The starting design was a 69-residue helical minibinder, modelled with its second and third helices against a largely helical patch of sterile alpha motif domain-containing protein 13. All structures and effects on binding described here were computed, and none was measured.

Target sequence: MRGVAEVKEPCSLPMLSVDMEHKENGSVGVKNSMENGRPPDPADWAVMDVVNYFRTAGFEEQASAFQEQEIDGKSLLLMTRNDVLTGLQLKLGPALKIYEYHVKPLQTKHLKNNSS

Starting design: SRAARIAELLARIIRLGRGNQEILDAVIDYLIDQVEELAGSSASPAAYEEILEEIEENLEAVVEVLERQ

Co-folded model of the target and the binder:
Amino acid sequence: MRGVAEVKEPCSLPMLSVDMEHKENGSVGVKNSMENGRPPDPADWAVMDVVNYFRTAGFEEQASAFQEQEIDGKSLLLMTRNDVLTGLQLKLGPALKIYEYHVKPLQTKHLKNNSS
Amino acid sequence: SRAARIAELLARIIRLGRGNQEILDAVIDYLIDQVEELAGSSASPAAYEEILEEIEENLEAVVEVLERQ
């Protein structure tokens, strides 16, 4: 269970200055916004969102490895290079493309968007 | 020959992979595993060719990744 989304007491406009999320409802207005049928933040992806991401990216044969290992978006964002290149029992070429074209950029974008 | 092609792909990977040690390390680890498979295979010419063909195919994918960067 990832508790990052448990923040708060939130909708109340007359809040004392809390650093709570965050904010009003307007600041969370994108939490159910979907891109290509999946949440925009990979941290919110279920296992099948991860699988469908790689299927639509052209890795249909390899996407089943993510399903078999039950890799959800939070797990995807924590995978190391070696987890992808050797931990999924994929051939080097496809695994490298998956890591360099998708896993690494998703991890980088997530860090940039969610932290400074 | 296939061996000559593999050698050329490796030379290209080394030249293109300057500054990307992560990819070079992955190629080295992959090749170590493939050499061990070659050393353990029965000496069937067909088995050798299948392993070499797989190596060539995977190194071509590495070159493609490096050229896109």
């Amino acid at each position: 269970m990832r508790g990052v989304a448990e923040v708060k007491e939130p909708c109340s406009l007359p809040m004392l200055s809390v650093d709570m999320e965050h904010k009003e409802n307007g600041s969370v207005g994108v939490k159910n916004s979907m891109e290509n049928g999946r949440p925009p933040d990979p941290a919110d992806w279920a296992v099948m969102d991860v699988v469908n991401y790689f299927r639509t990216a052209g890795f249909e044969e390899q996407a089943s490895a993510f399903q078999e290992q039950e890799i959800d978006g939070k797990s995807l964002l924590l995978m190391t290079r070696n987890d992808v290149l050797t931990g999924l029992q994929l051939k080097l070429g496809p695994a490298l493309k998956i890591y360099e074209y998708h896993v690494k950029p998703l991890q980088t974008k997530h860090l940039k968007n969610n932290s400074s | 020959s296939r061996a000559a092609r593999i050698a050329e792909l490796l030379a290209r990977i080394i030249r293109l992979g300057r500054g990307n040690q992560e990819i070079l390390d992955a190629v080295i680890d992959y090749l170590i595993d493939q050499v061990e498979e070659l050393a353990g295979s029965s000496a069937s010419p067909a088995a050798y060719e299948e392993i070499l063909e797989e190596i060539e195919e995977n190194l071509e994918a590495v070159v493609e990744v490096l050229e896109r960067q």

The binder's I23, Y30, V62 and V65 covered a hydrophobic surface formed by the target's L92 and L96, while its N58 hydrogen-bonded to the backbone of L92 and G93. Around this centre the target presented mostly basic side chains (R81, K91, K97 and K104), together with E100 and Y101. Throughout, residues numbered up to 69 belong to the binder, and higher numbers to the target. Each mutant was made from, and compared with, the best design so far, called the working design.

## Mutant 1: Y30H

Y30, on helix 2, rested against the target's L92. With histidine in its place, the binder was predicted to bind more weakly, and the mutation was discarded. The mutant could not be placed reliably on the target, but a smaller, more polar ring would plausibly cover leucine less well.

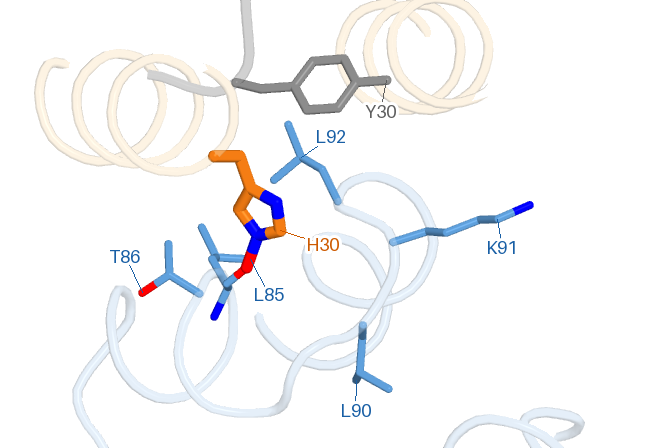
Y30H, with the old side chain in gray, the new one in orange, and target residues L85, T86, L90, K91 and L92 in blue. The close-ups each come from a single predicted structure, whose polar contacts are dashed; only those that persist from model to model count as bonds in the text.

## Mutant 2: Q69N

The C-terminal Q69, which hydrogen-bonded to the target's E100, was shortened to asparagine. Predicted binding was essentially unchanged, so glutamine stayed. N69 only grazed E100, suggesting that the hydrogen bond had contributed little.

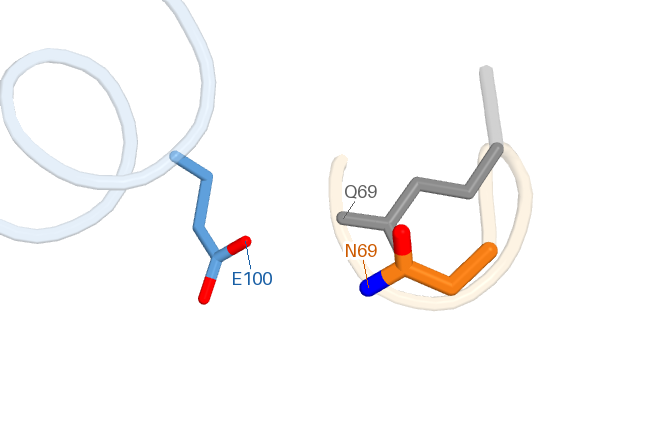
Q69N beside the target's E100.

## Mutant 3: A61D

A61, on helix 3, lay against the target's G93 and was replaced by aspartate. This mutant was predicted to bind more tightly and became the working design. D61 kept the glycine contact and also packed against K97, forming a salt bridge with it. Pairing with this lysine, which a methyl group cannot do, probably explained the gain.

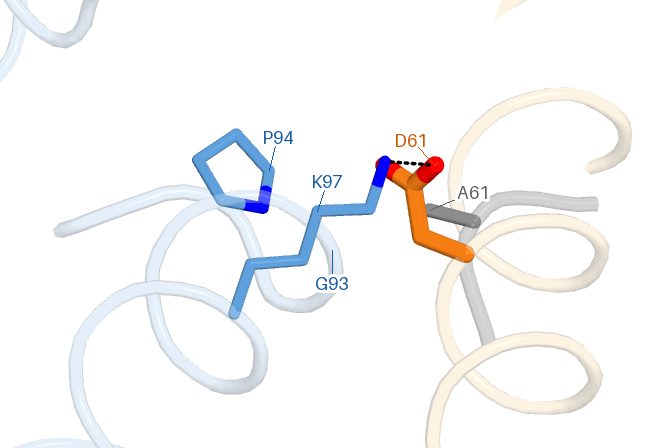
A61D with the target's G93, P94 and K97.

## Mutant 4: A26D, E54D, E64F and Q69M

In the working design, A26 brushed the target's L85 and L92, E54 lay against K91, E64 packed and formed a salt bridge with K97, and Q69 now scarcely reached E100. With all four mutated, the binder was predicted to bind more tightly, and the whole set was carried forward.

D26 gained a salt bridge to R81, and D54 one to K91. F64 exchanged its predecessor's charge pairing for packing on both K97 and Y101, while the binder's R68 lost contact with Y101. M69 remained marginal. The new salt bridges were a plausible source of the gain, although no single mutation could be credited.

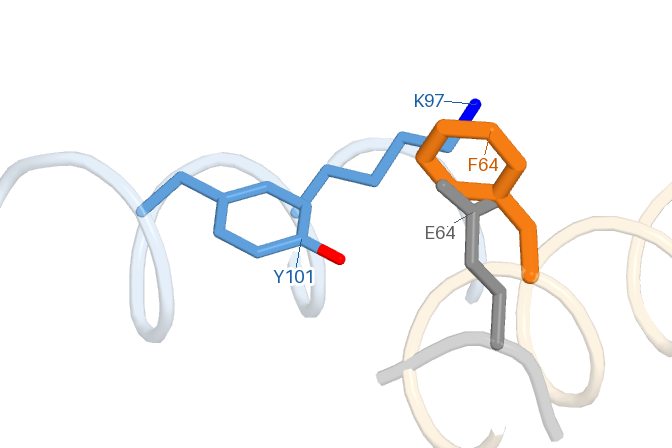
E64F with the target's K97 and Y101.

## Mutant 5: D61N

D61, which touched the target's G93 and paired with K97, was changed to its neutral amide counterpart. The mutant was predicted to bind far more weakly and was set aside. N61 retained G93 but lost K97, and new contacts elsewhere (D26 with L85, and a salt bridge from E57 to K91) did not compensate. Since the two side chains are almost the same size, charge appeared to be what mattered.

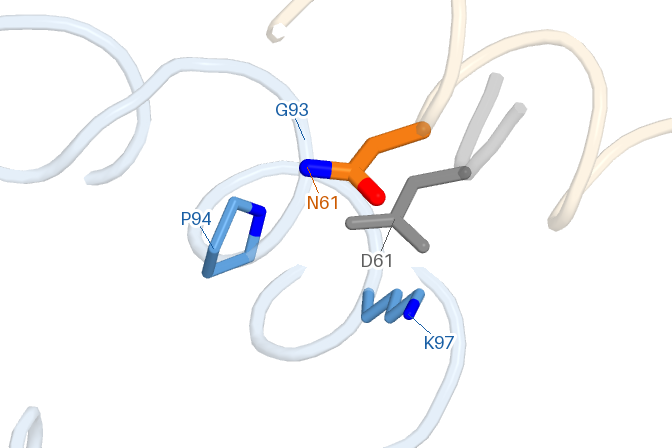
D61N near the target's G93, P94 and K97.

## Mutant 6: E67Q

E67, on helix 3, had no persistent contact with the target. A glutamine there was predicted to make the design bind more weakly, and glutamate was retained. Q67 made no lasting contact either, so contacts did not explain the result. A loss of longer-range attraction to the basic site was one possibility.

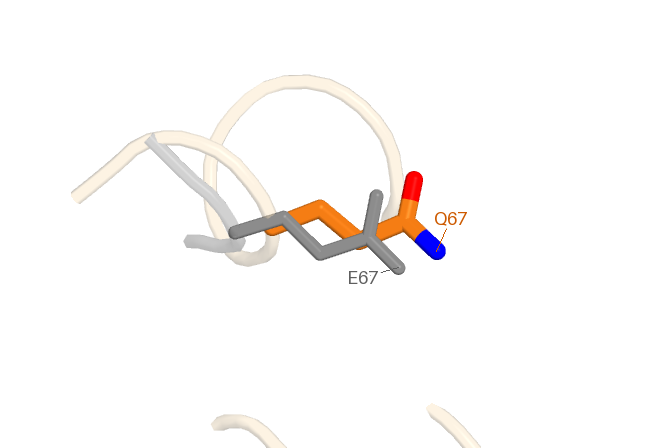
E67Q, with no target residue near enough to be drawn.

## Mutant 7: D61A

This mutation returned D61, the partner of the target's G93 and K97, to its original alanine. Much weaker binding was predicted, and the working design stood. No reliable pose emerged, but removal of the charge facing K97 was again a likely cause.

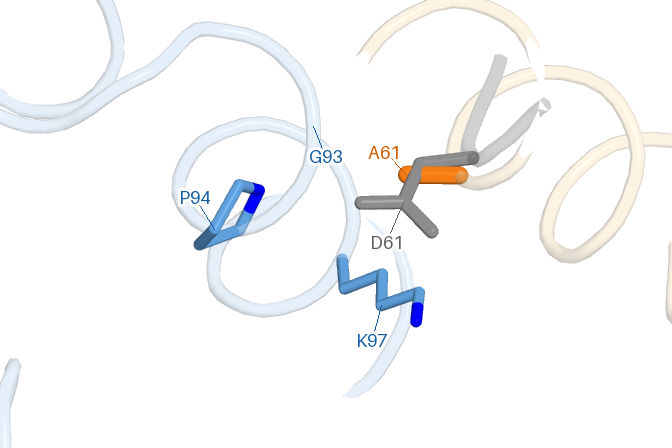
D61A with the target's G93, P94 and K97.

## Mutant 8: F64E

F64, lying against the target's K97 and Y101, was changed back to glutamate. The resulting binder was predicted to bind more tightly and took over as the working design. E64 recovered its salt bridge to K97, and R68 again packed against Y101. The lysine thus seemed better served by an acid than by an aromatic ring. By inference, the gain in mutant 4 had come from among its other three mutations.

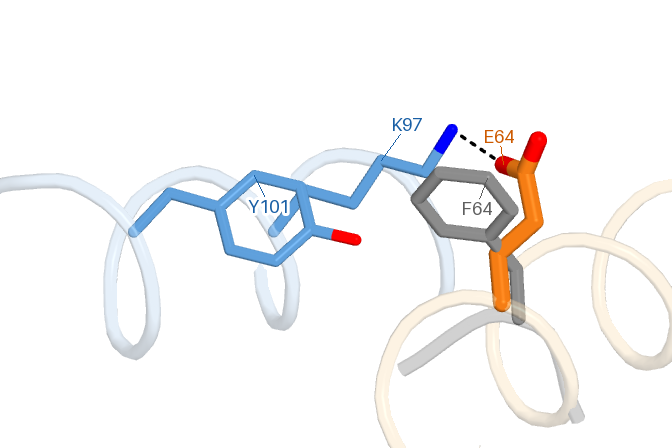
F64E beside the target's K97 and Y101.

## Mutant 9: E22D

E22, on helix 2, by now lay along the target's R81 and formed a salt bridge with it. The aspartate mutant was predicted to bind about as tightly and was not adopted. The shorter D22 hardly reached R81, a loss that may have been tolerated because D26 also paired with that arginine.

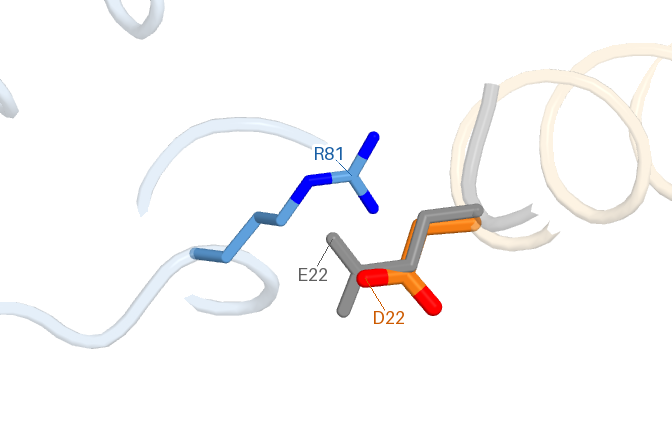
E22D beside the target's R81.

## Mutant 10: E22S, I23M, N58L and V65M

Before these mutations, E22 paired with the target's R81, I23 touched L96, N58 hydrogen-bonded to the backbone of L92 and G93, and V65 nestled among L96, K97, E100 and Y101. The combined mutant was predicted to bind far more weakly and was dropped.

S22 made a backbone hydrogen bond with R81 in place of the salt bridge, M23 shifted to E100, and M65 lost Y101. L58 still touched L92, but its side chain could form no hydrogen bonds. V62 left both target leucines and E64 stopped packing on K97, although E57 gained a salt bridge to K91. The central fit appeared disrupted, but the damage could not be assigned to one mutation.

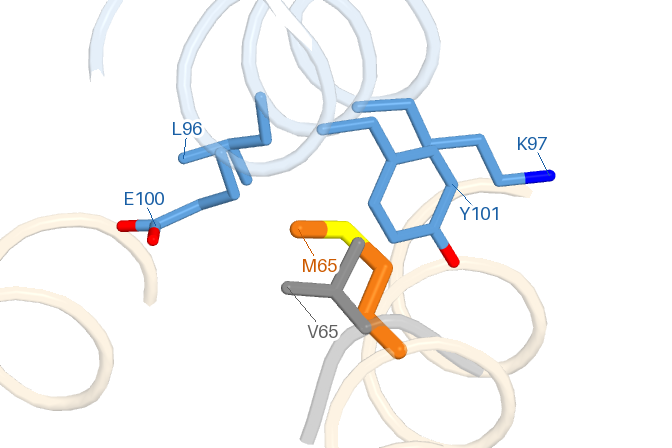
V65M among the target's L96, K97, E100 and Y101.

## Mutant 11: E64I

Isoleucine replaced E64, which both packed and paired with the target's K97. The prediction was for weaker binding, so E64 remained. I64 preserved the packing without the salt bridge. As with phenylalanine, hydrophobic contact seemed an incomplete substitute for charge.

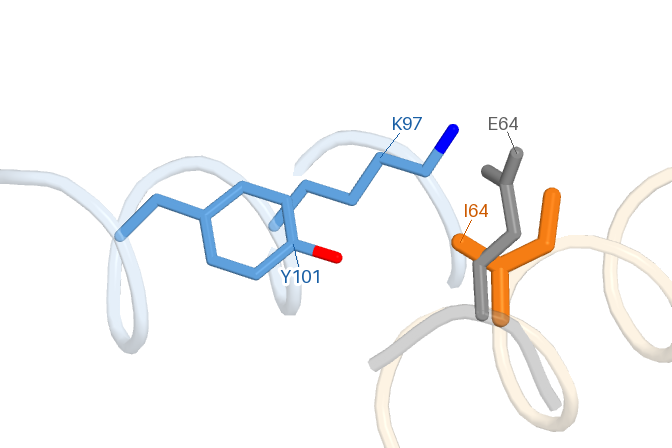
E64I with the target's K97 and Y101.

## Mutant 12: E22R, Y30D, E64D and M69Y

E22 and E64 formed salt bridges with the target's R81 and K97 respectively, Y30 covered L92, and M69 lay at the fringe of E100. Mutated together, they gave a binder predicted to bind much more weakly, and none of the changes was kept.

R22 brought a positive charge against R81, D30 set a carboxylate against L92, and V62 lost its contacts with L92 and L96. D64 maintained the salt bridge, and Y69 packed on and hydrogen-bonded to E100. Charge repulsion and poorer hydrophobic cover were both reasonable explanations, which this mutant could not separate.

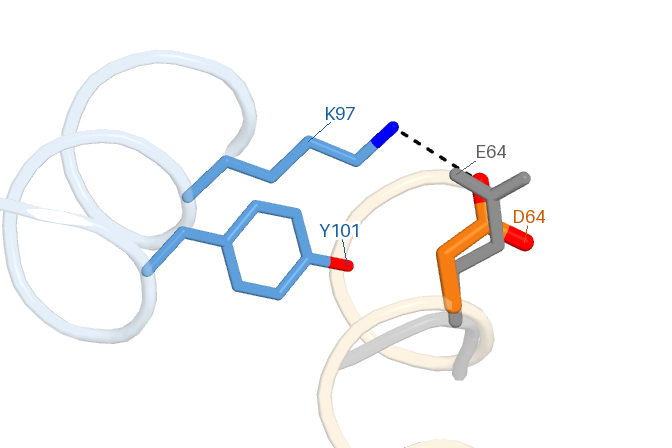
E64D near the target's K97 and Y101.

## Mutant 13: R68N

R68, at the end of helix 3, leaned on the target's Y101. The asparagine mutant was predicted to bind more weakly and was rejected. N68 hydrogen-bonded to Y101, but V65 no longer packed against that residue. Covering the tyrosine with a long side chain may have been worth more than the new polar contact.

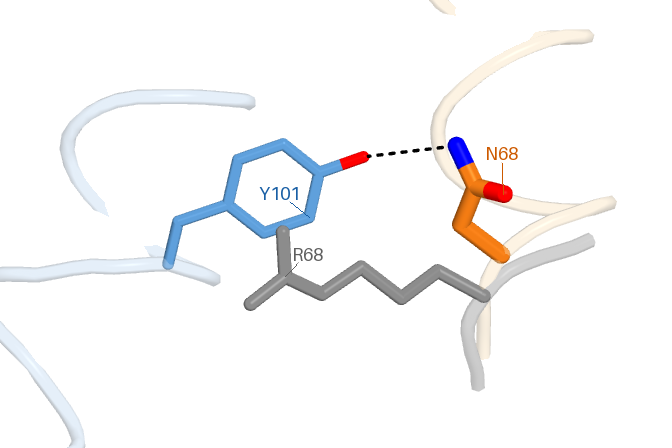
R68N beside the target's Y101.

## Mutant 14: D26E

D26, which formed a salt bridge with the target's R81, was lengthened by one methylene group. This mutant was predicted to bind far more weakly, leaving aspartate in place. E26 lay against L85 and no longer paired with R81. Negative charge alone was apparently insufficient, with the shorter side chain positioning it better.

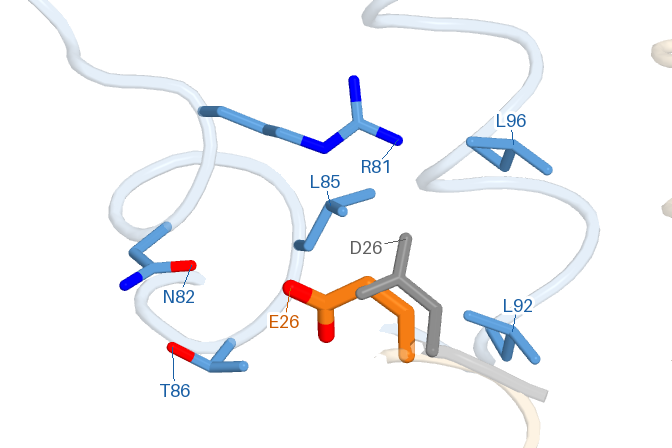
D26E among the target's R81, N82, L85, T86, L92 and L96.

## Mutant 15: D61P

Proline was substituted for D61, which sat on the target's G93 and paired with K97. Predicted binding was far weaker, and the mutation was not retained. P61 touched G93 and P94 but not K97. Both V65 and R68 lost Y101, while E57 gained a salt bridge to K91. Besides removing the charge, proline may have distorted helix 3, as it lacks a backbone amide hydrogen.

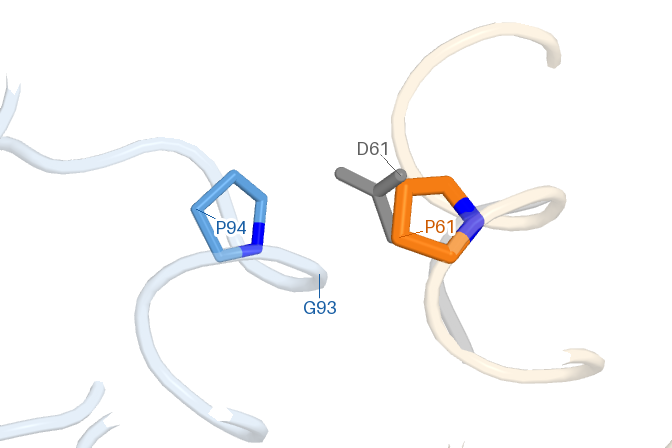
D61P with the target's G93 and P94, the old binder being superimposed on the new pose.

## Mutant 16: E22A, D26A, D54Q and R68Q

E22 and D26 both paired with the target's R81, D54 paired with K91, and R68 rested on Y101. With all four made neutral, the binder was predicted to bind much more weakly, and the working design was unchanged. There was no dependable pose from which to read contacts. Removing the acidic partners of R81 and K91 was a likely cause, though the share of each mutation was unknown.

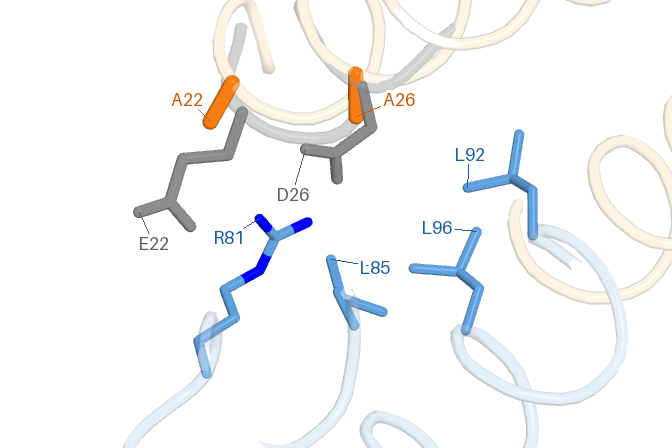
D26A and E22A with the target's R81, L85, L92 and L96, the mutant being superimposed on the earlier design's pose.

## Mutant 17: I23L

I23, on helix 2, packed against the target's L96 and was exchanged for its isomer. The leucine mutant was predicted to bind far more weakly, so isoleucine was kept. L23 still touched L96, leaving the size of the loss unexplained by contacts. The position of the side-chain branch may have mattered to the fit.

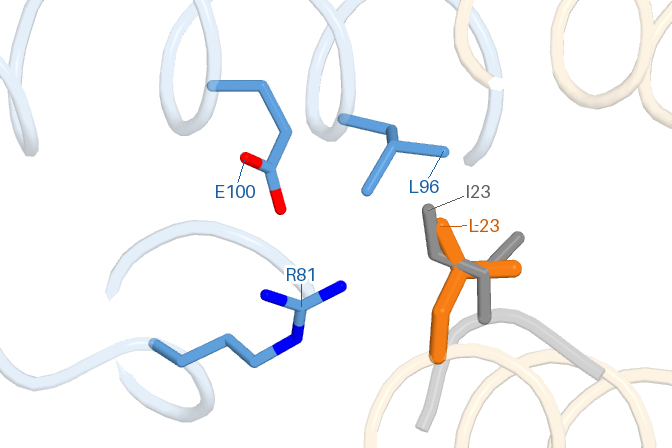
I23L with the target's R81, L96 and E100.

## Mutant 18: D61Y

D61, in contact with the target's G93 and K97, was replaced by tyrosine. This binder was predicted to bind much more weakly and was discarded. Its placement on the target was uncertain. Like the other replacements for D61, tyrosine lacked the negative charge, and its bulk may also have fitted poorly so near the target's backbone.

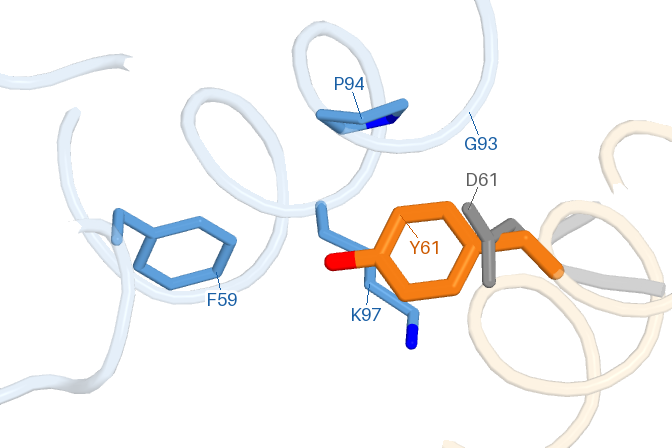
D61Y with target residues including G93, P94 and K97, the mutant being superimposed on the earlier design's pose.

## The final design and the target's preferences

The best design overall was mutant 8, which differed from the start by A26D, E54D, A61D and Q69M. It was predicted to bind far more tightly than the starting design, with a confidently modelled interface.

Final design: SRAARIAELLARIIRLGRGNQEILDDVIDYLIDQVEELAGSSASPAAYEEILEDIEENLEDVVEVLERM

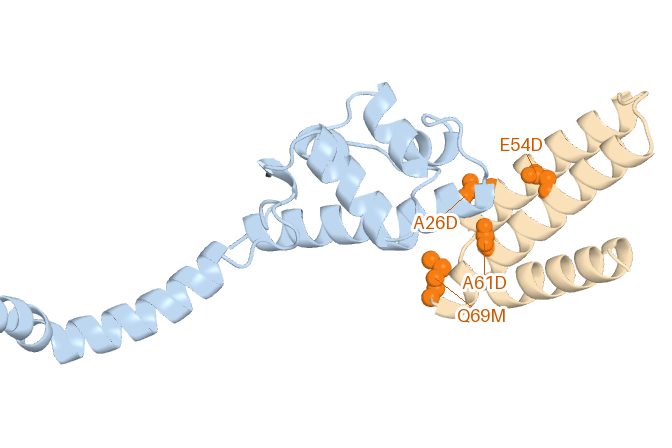
The final complex, with the target in pale blue, the binder in pale orange, and side chains that differ from the start as orange spheres.

The predictions favored a binder that met the target's basic residues with well-placed acids. The clearest case was aspartate at position 61, facing K97, supported by glutamate at 64. Aspartate was strongly preferred to glutamate at 26, facing R81, whereas either acid served at 22. D54 paired with K91, although its contribution was never isolated.

Between these charges, the favored designs covered the target's L92 and L96 with I23, Y30, V62 and V65, held its backbone through the amide of N58, and packed V65 and R68 against Y101. Single mutations supported isoleucine at 23, tyrosine at 30 and arginine at 68, while the case for positions 58, 62 and 65 rested on modelled contacts and combined mutants. Position 69 appeared to matter little.

The predictions argued against neutralizing the acids, even the outlying E67, and against hydrophobic substitutes at 64 or proline or tyrosine at 61. They also cautioned against assuming that conservative exchanges are safe, since small changes of shape at 23 and length at 26 brought large losses in predicted binding.